Biochemist: The target is a bacterial thioesterase domain-containing protein.

Target sequence: MDEKMSKDKFRFKYKTRVRWMECDAQGIAFNGSYLGYLEIAQAEYFRNLGLSIYKIASSGYFDSAVVNTNIDFNAPVRVDDVIELHAKISHIGNTSLQLDVAIYRESSQLQCTLIRAIYVGLDTKTMTKLPIPDPMRQIIETYENTGKVIPTTDFPELHKANKLPNPS

Starting minibinder: GPPIIIILYPYANPGEYDPKDAVGEIIIKKKDGHLNINFDRIRLEKVKSMEQHRRLEIEAWEKADKAVKQIQ

Structure prediction before any mutation:
Amino acid sequence: MDEKMSKDKFRFKYKTRVRWMECDAQGIAFNGSYLGYLEIAQAEYFRNLGLSIYKIASSGYFDSAVVNTNIDFNAPVRVDDVIELHAKISHIGNTSLQLDVAIYRESSQLQCTLIRAIYVGLDTKTMTKLPIPDPMRQIIETYENTGKVIPTTDFPELHKANKLPNPS
Amino acid sequence: GPPIIIILYPYANPGEYDPKDAVGEIIIKKKDGHLNINFDRIRLEKVKSMEQHRRLEIEAWEKADKAVKQIQ
């Protein structure tokens, strides 16, 4: 087991349950089902930072496309397992973000899967690359370096694009 | 064993494909029971829309699943 990718390397985790429709006849998750786990991890990582990746995309502030996905499969996950999606942004380039997702069964130290995904900021009308906005870079870097979450209100344009629903 | 390489094209009928139209590749490696799948969509400029991008991603992983079953 490579301890470099142990749970200790990740500040953020999200629990989800493996569902029947994600699995083959033997009850083992399809390789393609890991795209769903990747999206869940991405969305919940950013939600933990106060950001909706869906709202900031639909407002025109920032959108991205996955351009590389690398998955190491070390052990299967099975229908009805509770899994932990440990996620971090491990690299921010000019136009790119790398999201790493390590998957464990609940309370286990066995890393079932390691996903490394590269997203590129994108103008979806022209399919051309765009820089990662400086406010998003600052929020991500501060969280990864310190665990602190910068409020989106510090960045008015981002805050406007990212209006989250009021608490009920 | 040797890696399996699957080339992705932006059109449905590959009978008339031009190799320079390739939009990405899937590389599948299996060694000592450990599986690695790497999907690289290098040529975003050849993809016309986010709908096409999503379809290519789904197609890629369906092809990857099929290929993995044939080497197991």
């Amino acid at each position: 087991m490579d301890e470099k990718m142990s749970k200790d390397k990740f500040r953020f985790k999200y629990k989800t349950r493996v569902r029947w429709m994600e699995c083959d006849a033997q009850g083992i998750a399809f390789n393609g089902s890991y795209l769903g786990y990747l999206e869940i991890a991405q969305a919940e990582y950013f939600r933990n930072l106060g950001l909706s990746i869906y709202k900031i995309a639909s407002s025109g502030y920032f959108d991205s496309a996955v351009v590389n996905t690398n998955i190491d499969f070390n052990a299967p996950v099975r229908v009805d397992d509770v899994i932990e999606l440990h996620a971090k942004i491990s690299h921010i380039g000019n136009t790119s973000l790398q999201l790493d997702v390590a998957i464990y069964r609940e309370s286990s130290q066995l890393q079932c899967t390691l996903i490394r995904a590269i997203y590129v900021g994108l103008d979806t009308k022209t399919m051309t690359k765009l820089p990662i906005p400086d406010p998003m870079r600052q929020i991500i870097e501060t969280y990864e370096n310190t665990g602190k979450v910068i409020p989106t209100t510090d960045f008015p344009e981002l805050h406007k694009a990212n209006k989250l629903p009021n608490p009920s | 064993g040797p890696p399996i390489i699957i080339i992705l094209y932006p059109y449905a009928n590959p009978g008339e494909y031009d190799p320079k139209d390739a939009v990405g590749e899937i590389i599948i490696k299996k060694k000592d029971g450990h599986l690695n799948i790497n999907f690289d969509r290098i040529r975003l400029e050849k993809v016309k829309s986010m709908e096409q991008h999503r379809r290519l991603e789904i197609e890629a992983w369906e092809k990857a699943d099929k290929a993995v079953k044939q080497i197991q």

Structural biologist: All the structures and binding effects we discuss are predicted by computation, not measured.

Biochemist: What does D65S do to the binder?

Structural biologist: Predicted affinity is about the same, so the starting design remains the baseline. D65, on the binder's helix, hydrogen-bonds to the side chain and backbone of target N31. The shorter serine only grazes target N31 and G32, which suggests those bonds are dispensable.

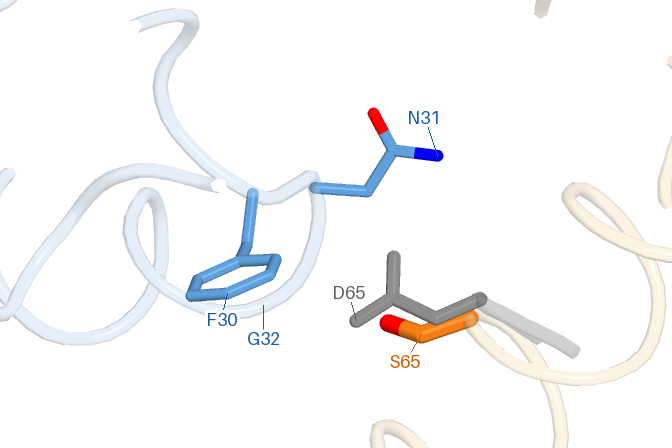
D65S beside target F30, N31 and G32, with the old side chain gray, the new one orange and target residues blue. Only one of the repeated predictions is pictured each time, with dashes for its possible hydrogen bonds; the text goes by what most predictions agree on, which may be fewer bonds.

Biochemist: And L35K+F39Y?

Structural biologist: A large predicted loss. Both positions lie on the binder's third strand, where L35 pairs its backbone with target F73 and rests against it, while F39 makes backbone hydrogen bonds to target N68 and T69. The mutant cannot be placed reliably, so its contacts are unknown. A charge may suit target F73 poorly, but this pair cannot establish that.

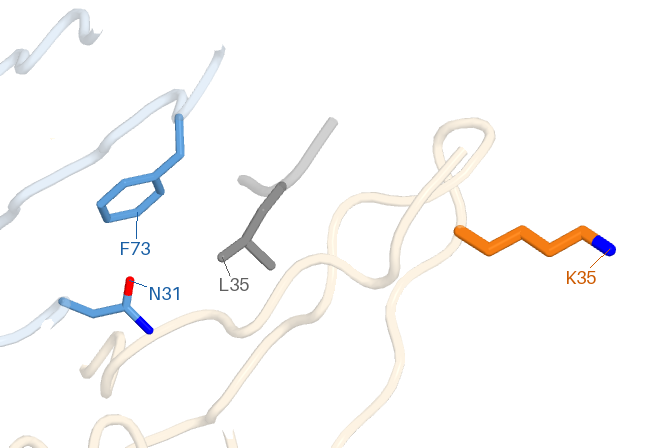
L35K near target N31 and F73, with the mutant laid onto the baseline pose.

Biochemist: How does S49V+D65T fare?

Structural biologist: Predicted affinity falls sharply. Binder loop residue 49 loses its faint contact with target M127, and T65 brushes target G32 and L35 instead of bonding to N31. The binder shifts, and its M50 leaves target A65 and M127. Serine was tolerated at 65, so the missing hydrogen bonds alone seem an insufficient explanation.

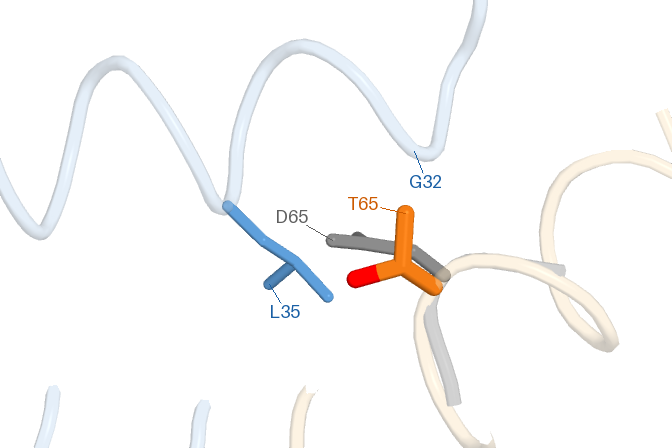
D65T near target G32 and L35, with the old binder laid onto the new pose.

Biochemist: What about R43G?

Structural biologist: It is predicted to improve binding and becomes the baseline. Neither residue at this loop position holds a contact with the target. Nearby, binder D40 gains a hydrogen bond to target N68 and binder L44 meets target L122, while binder H53 stops packing against target V66. Glycine's flexibility may let the loop settle differently.

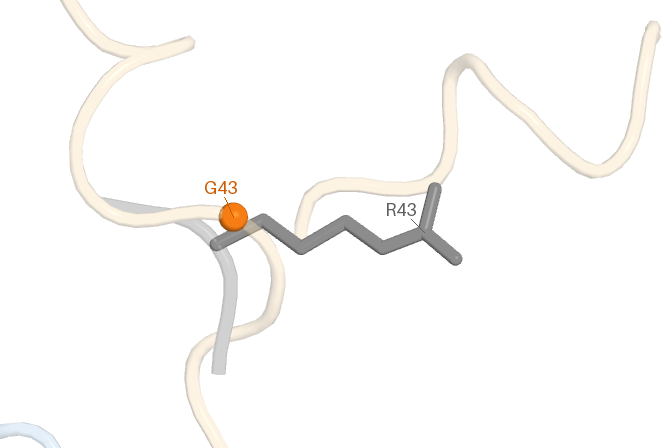
R43G, with no target residue close enough to be drawn.

Biochemist: What happens with N36K+R41N?

Structural biologist: The predicted effect is negative. On the binder's third strand, K36 trades hydrogen bonds to target N70, I71 and D72 for a salt bridge with D72. Binder N41 retains arginine's backbone pairing and packing with target V67, but binder N38 and L44 lose their packing against target N70 and V67, respectively. Either substitution could be responsible.

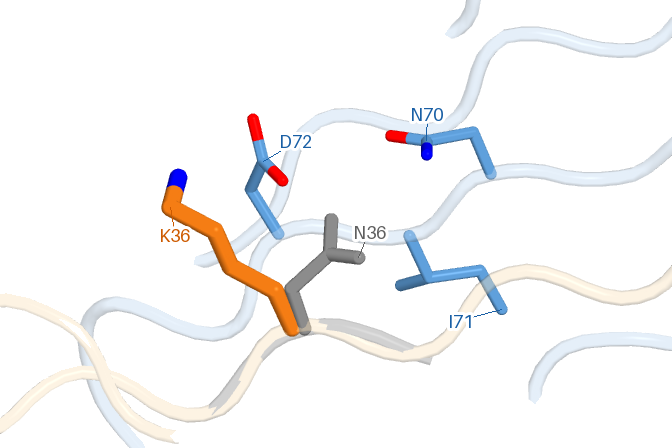
N36K with target N70, I71 and D72.

Biochemist: And P10V+W61F?

Structural biologist: Predicted affinity rises, and both substitutions join the baseline. Position 10, on the binder's first strand, has no lasting target contact before or after. On the helix, F61 keeps tryptophan's contacts with target L35, T69 and I71 and also lies against G32, while binder E57 gains a hydrogen bond to target T69. The smaller ring may fit this largely nonpolar patch better, though V10 could contribute indirectly.

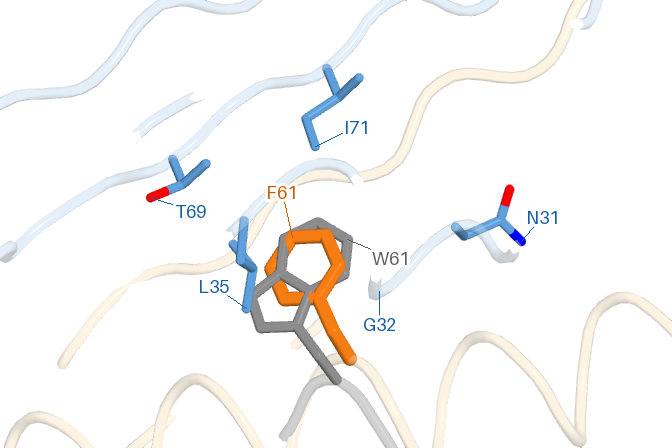
W61F among target N31, G32, L35, T69 and I71.

Biochemist: What comes of L35V+H53M?

Structural biologist: No appreciable predicted change, so the baseline stays. Binder V35 preserves both the backbone pairing and the packing with target F73, suggesting that a smaller hydrophobic side chain suffices. On the helix, M53 keeps histidine's contact with target A65 and also reaches M127, without evident benefit.

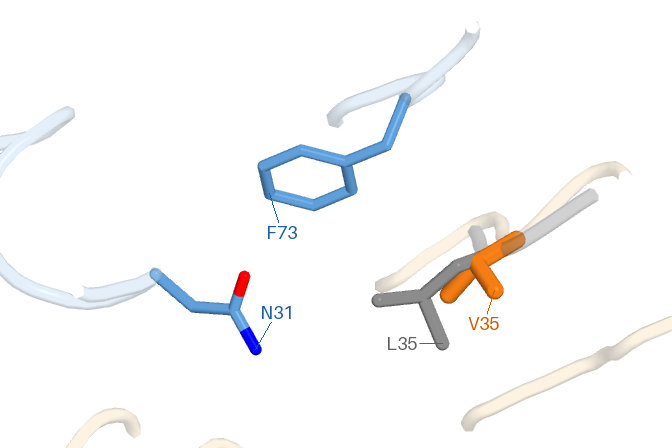
L35V beside target N31 and F73.

Biochemist: How about S49D+F61M?

Structural biologist: That mutant is predicted to impair binding. Binder D49, like serine, only skims target M127. Binder M61 contacts target N31, G32 and L35 but gives up T69 and I71, and binder E57 loses its bond to target T69. A flexible chain may cover this patch less well than a ring, although the aspartate's effect cannot be separated out.

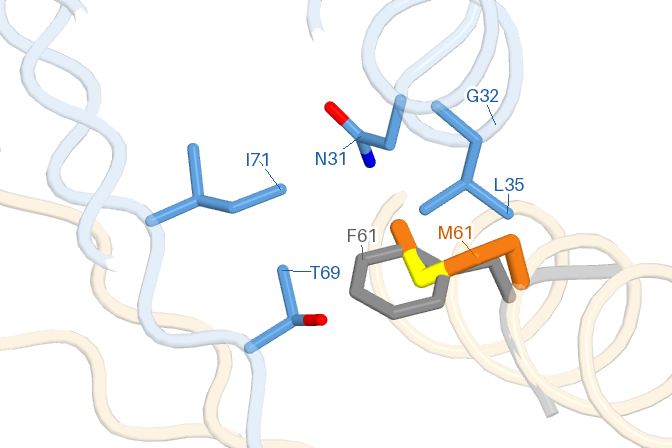
F61M with target N31, G32, L35, T69 and I71.

Biochemist: And N38Y+F61Y?

Structural biologist: A predicted loss. On the binder's strand, Y38 keeps the hydrogen bond to target N68 and lies against N68 and N70, but no longer bonds to N70. Binder Y61 retains target G32, L35 and I71 while losing T69, and the backbone of binder F39 loses its bond to target N68. Either the bulk at 38 or the added hydroxyl at 61 might disturb the fit.

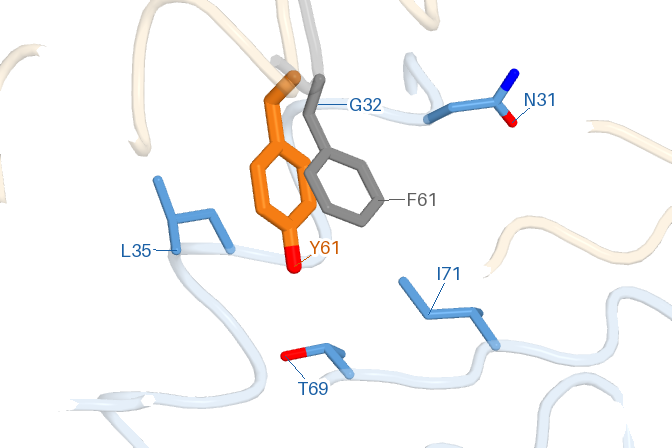
F61Y with target N31, G32, L35, T69 and I71.

Biochemist: What does G24V+R41F do?

Structural biologist: The predicted effect is positive, and this mutant becomes the baseline. Position 24, on the binder's second strand, makes no stable target contact either way. Binder F41 keeps the backbone pairing with target V67 and extends its packing to V66, plausibly because an aromatic ring suits two valines. Binder F39 and V47 also gain packing against target T69 and M127, respectively, though some other contacts lapse. Valine might help by stabilizing its own strand, so neither substitution gets sole credit.

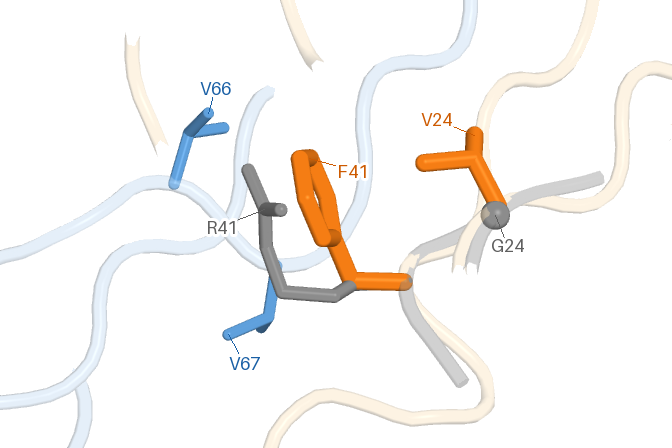
R41F and G24V, with target V66 and V67.

Biochemist: And F39R+L44I?

Structural biologist: Predicted affinity falls steeply. Binder F39 made backbone hydrogen bonds to target N68 and T69 and packed against T69; R39 holds none of these contacts. In the loop, I44 loses leucine's light touch on target V67 and V120, and the binder moves. A charge midway along the pairing strand may be disruptive, but I44 could share the blame.

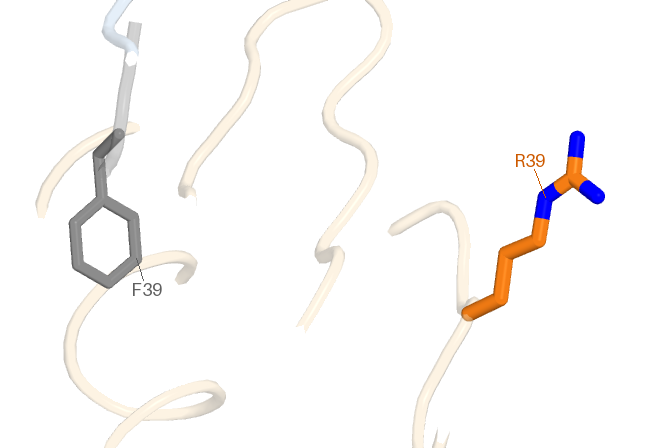
F39R, with the old binder laid onto the new pose and no target residue close enough to be drawn.

Biochemist: What about F39Y alone?

Structural biologist: The predicted effect is neutral, and the baseline keeps F39. Tyrosine preserves the backbone bonds to target N68 and T69 and the packing against T69. That points to lysine as the likelier problem in L35K+F39Y, although the baseline has changed since then.

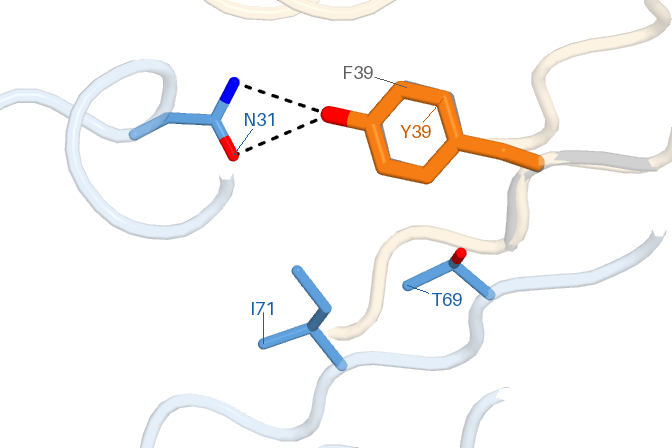
F39Y near target N31, T69 and I71.

Biochemist: And N36S?

Structural biologist: Predicted affinity holds level, and serine is not adopted. It rests against target D72 without asparagine's hydrogen bonds to N70, I71 and D72. Those bonds apparently add little, perhaps because water can satisfy the same groups.

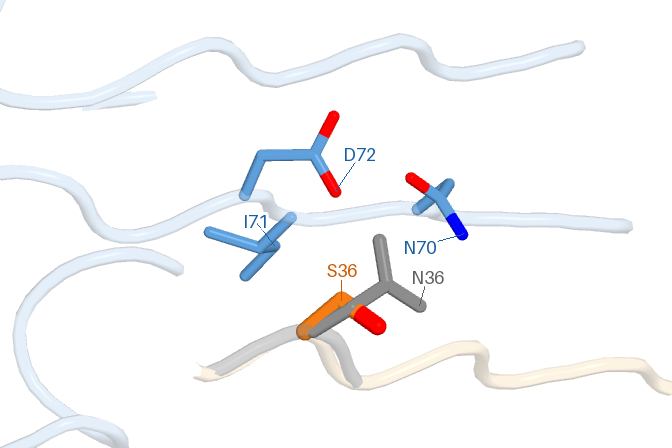
N36S beside target N70, I71 and D72.

Biochemist: How does S49E+I58L fare?

Structural biologist: It is predicted to impair binding severely. In the baseline, binder S49 only grazes target M127, and I58 on the helix only grazes target L35. The mutant has no trustworthy bound arrangement, and such slight original contacts do not explain so large an effect.

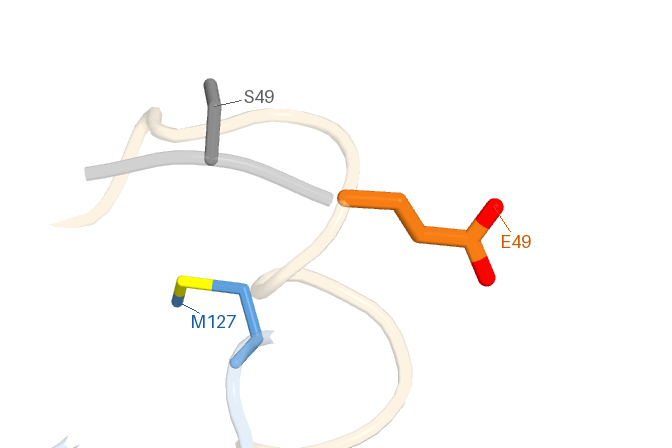
S49E near target M127, with the mutant laid onto the baseline pose.

Biochemist: What happens with N36R+I58V?

Structural biologist: There is no clear predicted gain or loss, so the baseline stands. Binder R36 replaces asparagine's hydrogen bonds with packing against target N70 and a salt bridge to D72, but it also approaches the like charge of target R116, which may offset the attraction. Binder V58 brushes target L35 just as isoleucine did.

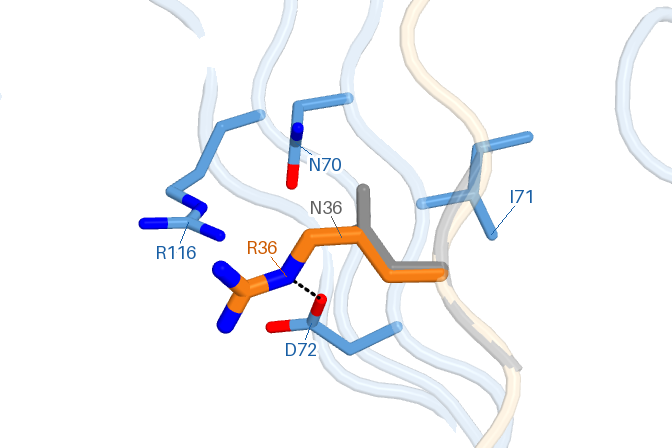
N36R with target N70, I71, D72 and R116.

Biochemist: And I5E+P14E?

Structural biologist: Predicted binding is essentially unchanged, and neither substitution is kept. These positions, on the binder's first strand and in a loop, have no persistent target contact before or after. Binder I37 picks up a contact with target N31, to no apparent advantage.

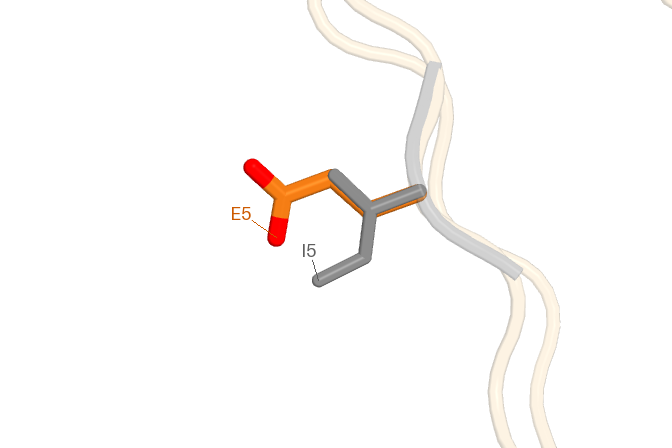
I5E, with no target residue near enough to be drawn.

Biochemist: What does E57A do?

Structural biologist: Predicted affinity stays about the same, and so the baseline keeps E57. On the binder's helix, glutamate lies against target L35 and V66, whereas alanine hardly reaches that leucine. Binder I37, L44 and F61 gain packing against target N31, V67 and T69, respectively, which may compensate, while binder N38 loses its bond to target N68.

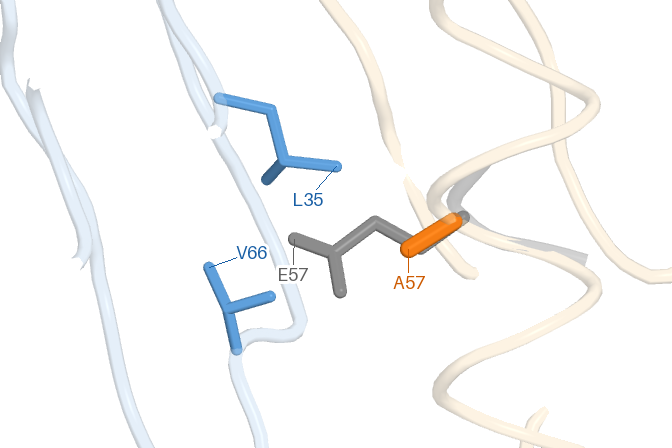
E57A beside target L35 and V66.

Biochemist: Which design is best overall?

Structural biologist: The one carrying P10V+G24V+R41F+R43G+W61F. It shows a large predicted gain over the start, and its interface is modelled with confidence.

Final sequence: GPPIIIILYVYANPGEYDPKDAVVEIIIKKKDGHLNINFDFIGLEKVKSMEQHRRLEIEAFEKADKAVKQIQ

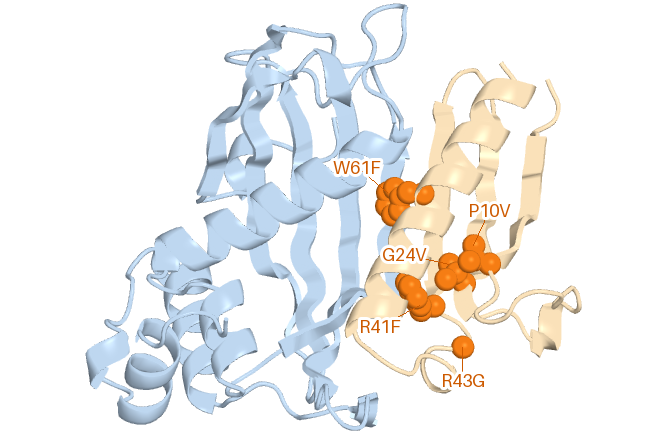
The whole final complex, with the target pale blue, the binder pale orange and side chains that differ from the start as orange spheres.

Biochemist: So what does this target want from a binder?

Structural biologist: The predictions favor a strand that pairs with the target's own, with binder positions 35, 37, 39 and 41 bonding backbone to backbone with target F73, I71, T69 and V67. Their side chains are best kept hydrophobic: leucine or valine at 35, the untested isoleucine at 37, phenylalanine or tyrosine at 39, and probably phenylalanine at 41, against target V66 and V67.

Alongside, they favor a helix that sets M50 against target A65, T124 and M127, and F61 against target G32, L35 and I71. Mutants with methionine or tyrosine at 61 show predicted losses, though every comparison there includes a second substitution. Glycine at binder loop position 43 gives the only predicted gain traceable to one substitution, so residues outside the interface deserve attention too.

The polar side chains at binder 36, 57 and 65 look more negotiable, since each can be shortened with little predicted effect. The predictions argue against positive charges at binder 35 and 39, and they suggest caution at S49: every mutant that changes it shows a predicted loss, although none changes it alone.